An aspartate sits in a loop just past the end of a strand, offering a binder both its backbone and its charged side chain. That strand and the nearby helices form the site on our target, a resolvase/invertase-type recombinase catalytic domain-containing protein from Nocardia.

The target sequence: MAEIALGYIRLDQSGSDHAGEERAIRALAERRGYREPEVLVVDRDALMPTLLLVQTIRRVGASVVIAPTREHIWTARRGLTEEVTVIVVAPEQVWERGHRWAPFGSSESGVGS

The starting binder, a nanobody: AVQLQASGGGFVQPGGSLRLSCAASGFTFSSYYMGWFRQAPGKEREFVSYIHTNGGITYYADSVKGRFTISRDNSKNTVYLQMNSLRAEDTATYYCAKAPKGTVSSSRQFYDYWGQGTQVTVSS

Predicted structure:
Amino acid sequence: MAEIALGYIRLDQSGSDHAGEERAIRALAERRGYREPEVLVVDRDALMPTLLLVQTIRRVGASVVIAPTREHIWTARRGLTEEVTVIVVAPEQVWERGHRWAPFGSSESGVGS
Amino acid sequence: AVQLQASGGGFVQPGGSLRLSCAASGFTFSSYYMGWFRQAPGKEREFVSYIHTNGGITYYADSVKGRFTISRDNSKNTVYLQMNSLRAEDTATYYCAKAPKGTVSSSRQFYDYWGQGTQVTVSS
């Protein structure tokens, strides 16, 4: 049974290459064996986009969200990884469902330290 | 009440052209993304194209890219689909659709209002 992925794009993070971002999400999904994803695109006028995204995840039964770059999901990352695995395309990076993010206000180590 | 009225369909020979129009009322047209979909007999409604609120960014299904052009005129509350180099497989009922505020998608499930459609028949 192929897992269901949901594509997610924030237009305020896209500039003018929106169509390329949709294609890149679909290509990653194909490479990883997901069903061809539906893609949700939002702009600054969308009300409560993180809530909309989580509601869409639940409605479609997605187990994975795919976004073009981390900037598209960064404000939503904690809510997302409570529900799904998150993958970004460029550079390709994966945060599994249940990923533990650094707490707000905590110090973060540098690379490898 | 939101209304979307598609028109401009008809019969055309392969290689021909048609221009579809979708007149919108009942909402602030310039604030919403619009899409075109089509449905052939026995098939599910499939994505054709969508357009951003100001017309600056467009997206097309691979099957129509390079042949179809979506556009809009916000002063006339109308979205258009120029269809060139038509093929028999383009035969379908064409529907325009309105997305919820601040959203757009290549998936039909994200559109909240649909027009009645206009028939395009490309005879072989």

All structures and binding effects here are computed, not measured, and may be mistaken. Numbering is sequential along each chain, without an antibody scheme. Each trial mutates the baseline, meaning the best design so far.

Would S107N, in CDR3, change how the nanobody binds? Yes, it is predicted to bind more weakly. Serine rests against target E38 and hydrogen-bonds to it. Asparagine keeps the contact but loses the bond, perhaps because its polar group reaches too far.

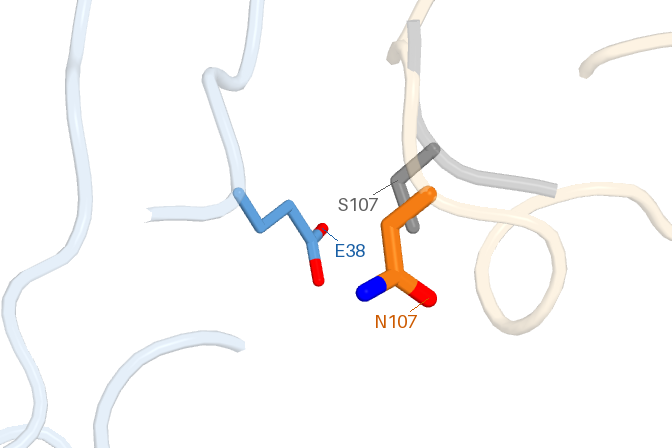
S107N beside target E38, with the old side chain gray, the new one orange and target residues blue. In every panel, a dashed line is a polar contact in that particular model; the text follows the consensus of the predictions, so the two can differ.

Is Y33T, in CDR1, positive, negative or null for affinity? Negative, by prediction. The tyrosine lies against target L11 and hydrogen-bonds to D43, our opening aspartate. Threonine makes no lasting contact, and although binder H52 picks up a bond to D43, that apparently cannot replace the ring.

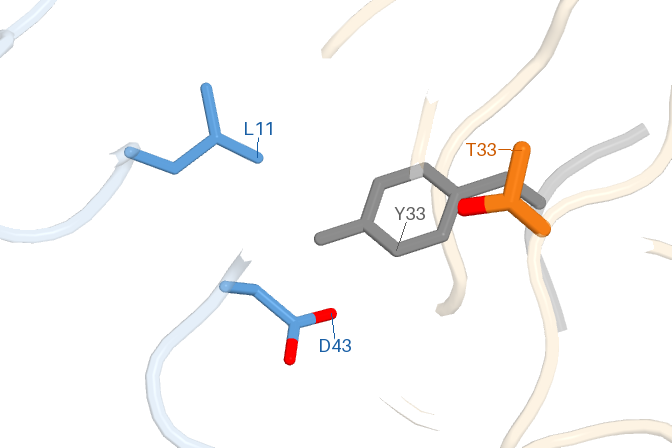
Y33T with target L11 and D43.

Would H52Y/V104Y be preferred over the baseline? No, the baseline is expected to bind far better. There, H52 in CDR2 touches target L11, while V104 in CDR3 pairs backbone to backbone with target V41. The variant cannot be placed reliably; crowding is plausible, but neither tyrosine can be singled out.

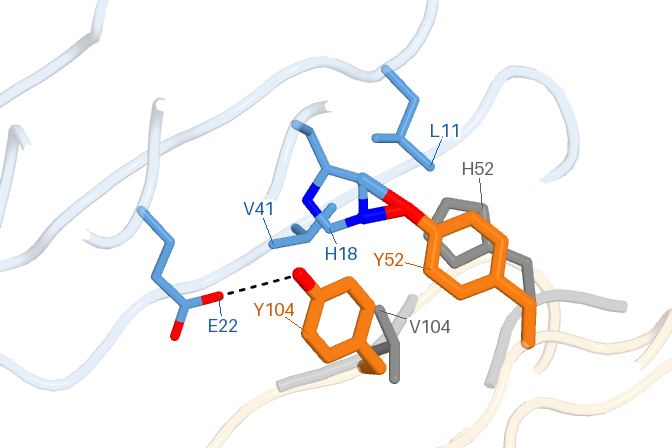
H52Y/V104Y with target L11, H18, E22 and V41.

Does Y59N/S107K strengthen, weaken or preserve binding? It weakens it greatly, by the computed estimate. The pair removes a CDR2 ring lying on target A19 and E22, along with the serine that bonds to target E38. No dependable pose emerges, and either mutation could be responsible.

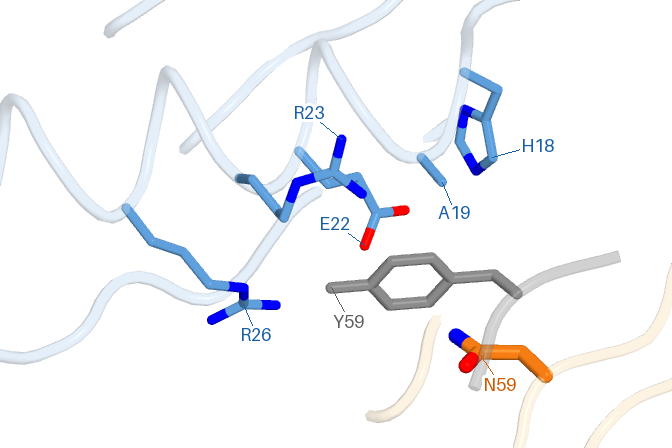
Y59N with target H18, A19, E22, R23 and R26.

Would S107K alone make any difference? Yes, predicted binding is far weaker, again without a reliable pose. Lysine might seem a natural partner for target E38, but taken with the asparagine result, this suggests that the position needs serine's small size and short hydrogen-bonding reach.

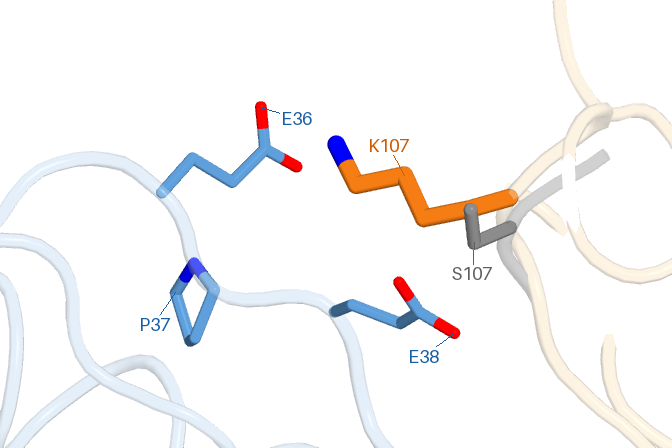
S107K with target E36, P37 and E38.

How would you rate H52N/V104T for affinity? Positive, the prediction says, and it becomes the baseline. Binder N52 gives up the contact with target L11, which binder I57 now makes. Threonine, shaped much like valine, keeps both the backbone bond and the packing with target V41. These contacts do not clearly explain the gain, and neither mutation can claim it alone.

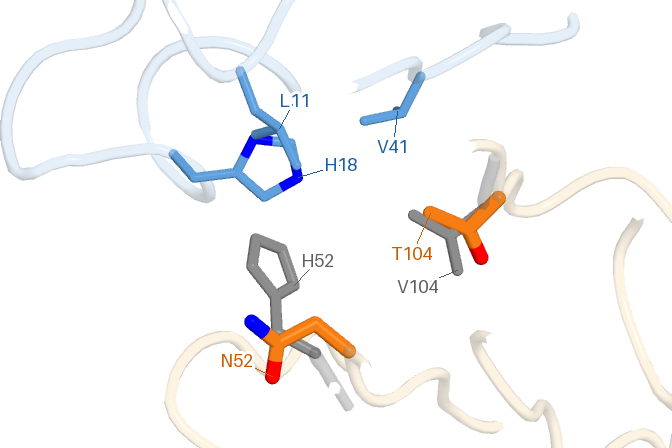
H52N/V104T with target L11, H18 and V41.

Should we prefer Q109R, in CDR3, to this baseline? Yes, it is modelled to bind far better, and it is carried forward. Glutamine only grazes target E38, R59 and V60. Arginine settles against E38 and V60 and forms a salt bridge with E38, while binder Y50 gains packing against target H18. The charge pairing and closer fit probably outweigh any repulsion from the target's nearby R59.

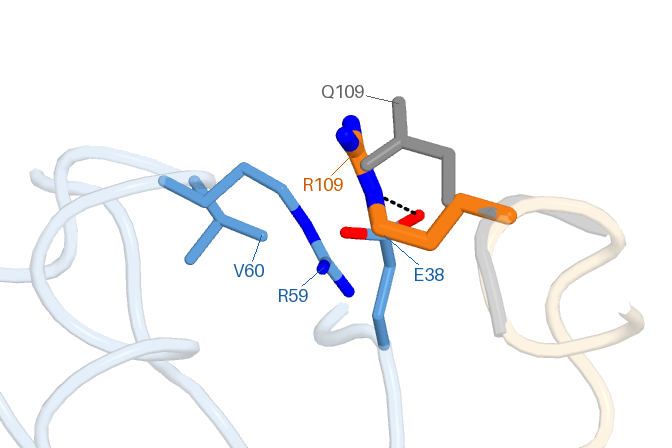
Q109R with target E38, R59 and V60.

What is your best estimate for K101Y, also in CDR3? Computed binding weakens sharply. Both side chains lie against target D45, but only lysine complements its negative charge, which may be what matters. Elsewhere, binder F110 gains contact with target L6 and V60, while binder I57 loses target L11.

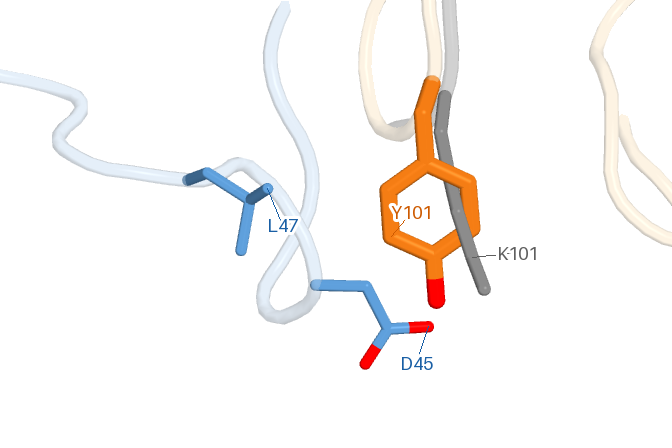
K101Y with target D45 and L47.

Would T104L bind any differently from the baseline? Yes, much more weakly, by prediction. Leucine retains the backbone bond and the packing with target V41, so the contacts leave the loss unexplained. One possibility is that a larger side chain fits poorly where the backbones meet.

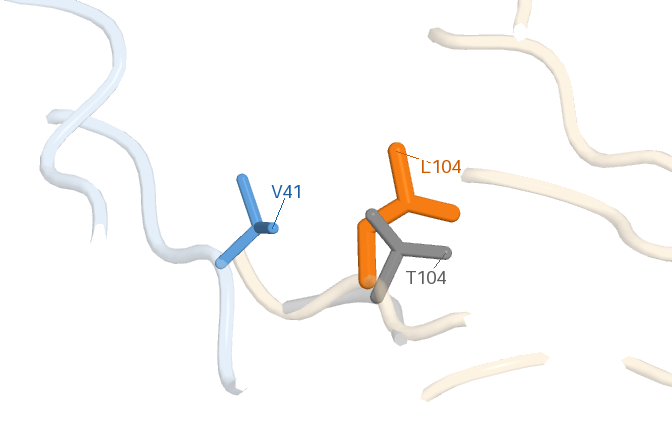
T104L with target V41.

Is G102N, in CDR3, a gain, a loss or neither? A predicted loss of affinity. Asparagine preserves glycine's backbone bond to target D43, adds a hydrogen bond to that residue, and touches D43, D45 and A46. Binder F110 gains contacts too. However, binder I57 leaves target H18, binder K101 leaves target D45, and binder S107 loses its bond to target E38. The local gains seem to cost the fit elsewhere.

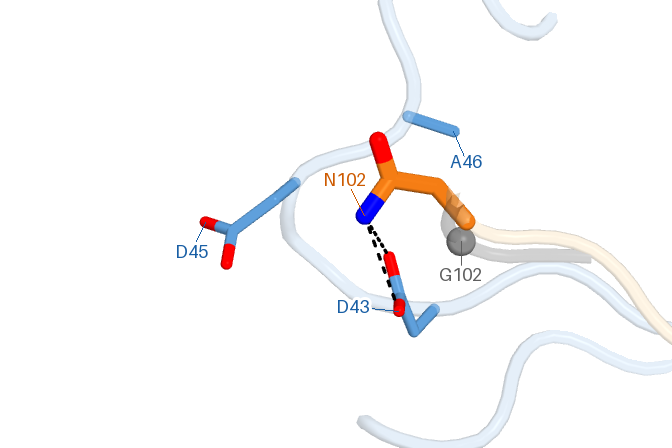
G102N with target D43, D45 and A46.

Would you choose S105P over the baseline? No, the baseline is expected to bind much better. This CDR3 serine hydrogen-bonds to the backbone of target V39. Proline has no hydrogen-bond donor and restricts the loop's shape, either of which could explain why the variant finds no convincing pose.

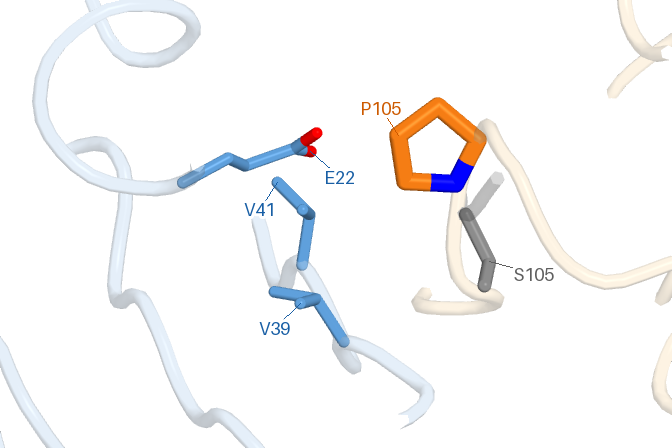
S105P with target E22, V39 and V41.

Will K101F/F110W strengthen binding, weaken it or leave it alone? It is predicted to weaken it greatly. In CDR3, F110 touches target T56, and tryptophan extends that to L40, L52 and R59, but binder R109 loses target V60. Binder F101 still meets target D45, without a positive charge. That echoes K101Y, so we cannot assume the tryptophan is to blame.

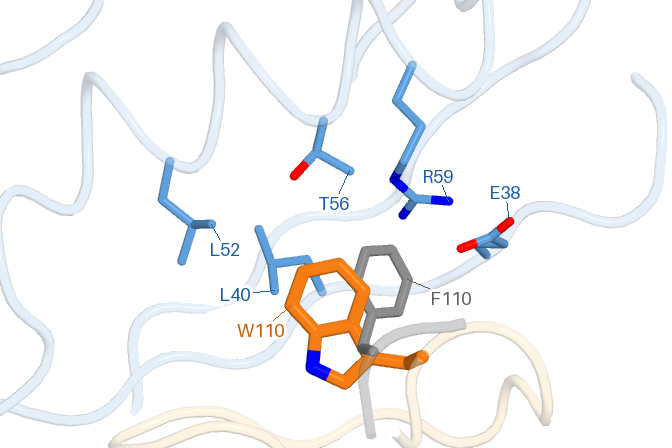
F110W with target E38, L40, L52, T56 and R59.

Does Y59I alter binding? Yes, modelled binding is far weaker. Tyrosine covers A19 and E22 on a target helix, whereas isoleucine touches H18 and A19 and no longer reaches E22. Binder Y50 also stops resting on H18. A long, flat ring appears to suit this surface better than a short, branched side chain.

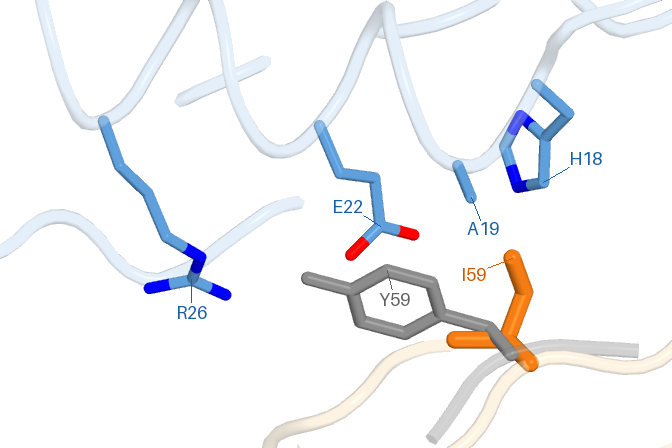
Y59I with target H18, A19, E22 and R26.

Would you rate T104I positive, negative or null? Strongly negative for predicted affinity. The backbone bond and packing with target V41 again survive and offer no explanation. Isoleucine branches at the same carbon as threonine, so branching is not enough; as with leucine, extra bulk or the missing hydroxyl may be the cost.

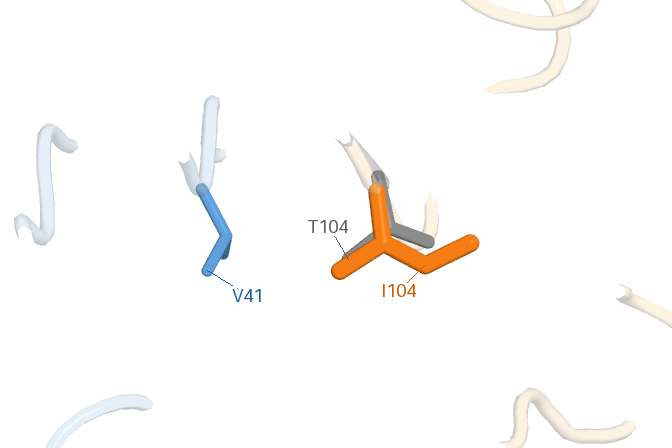
T104I with target V41.

Would Y50Q, in CDR2, engage the target better than the baseline? No, the prediction favors the baseline by a wide margin. Tyrosine hydrogen-bonds to target H18 and E22 while leaning on H18. Glutamine is polar but probably cannot reproduce that geometry, and the variant has no trustworthy pose.

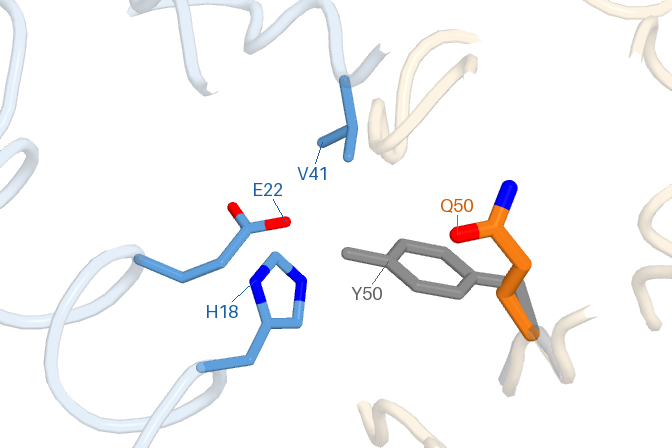
Y50Q, laid onto the earlier design's pose, with target H18, E22 and V41.

What would you expect G102A to do to binding? It weakens it greatly, by the computed estimate. Alanine keeps the backbone bond to target D43 and touches D45 and A46, and binder F110 gains contacts. Yet binder K101 loses target D45, and binder I57 loses target L11. Since asparagine also costs K101 its contact, even a small side chain here may displace its neighbor.

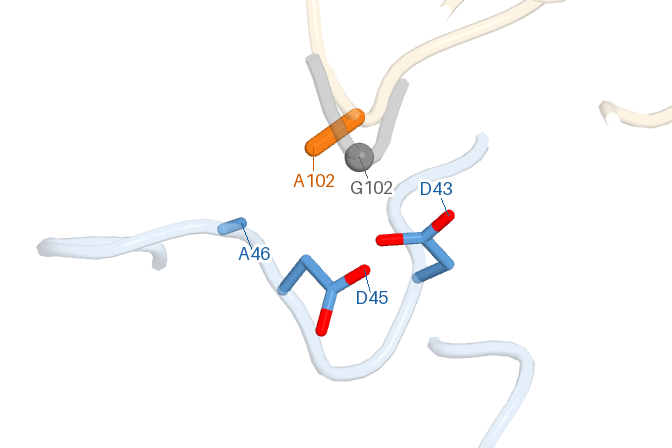
G102A with target D43, D45 and A46.

The best design overall carries H52N/V104T/Q109R and is predicted to bind far better than the start, with a confidently modelled interface.

Its sequence: AVQLQASGGGFVQPGGSLRLSCAASGFTFSSYYMGWFRQAPGKEREFVSYINTNGGITYYADSVKGRFTISRDNSKNTVYLQMNSLRAEDTATYYCAKAPKGTTSSSRRFYDYWGQGTQVTVSS

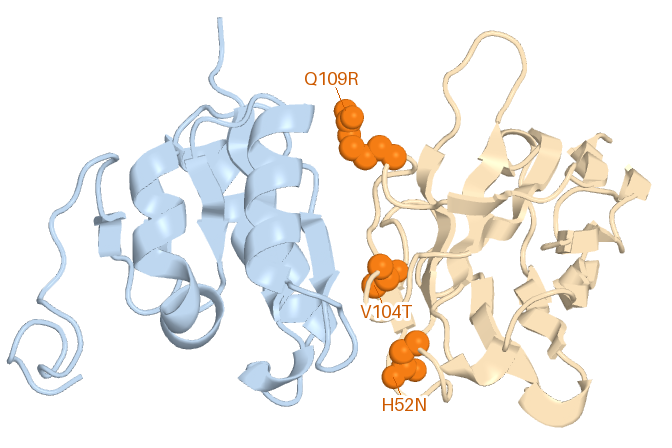
The whole final complex, with the target pale blue, the binder pale orange and the side chains that differ from the start as orange spheres.

So what does this target want? The predictions favor a CDR3 that follows the target's backbone closely, with G102 bonding to target D43, a compact T104 to target V41, and S105 to target V39. They favor positive side chains in particular places, K101 beside target D45 and especially R109 against target E38, while position 107 serves E38 best as a small serine. They also favor the binder's tyrosines: Y33 at target L11 and D43, and Y50 and Y59 along the target helix bearing H18, A19 and E22.

The same predictions argue against replacing those rings with smaller side chains, enlarging binder positions 102, 104 or 107, putting proline at 105, or trading the lysine at 101 for an aromatic. Extra contacts are no guarantee of better predicted binding when they come at the expense of existing ones.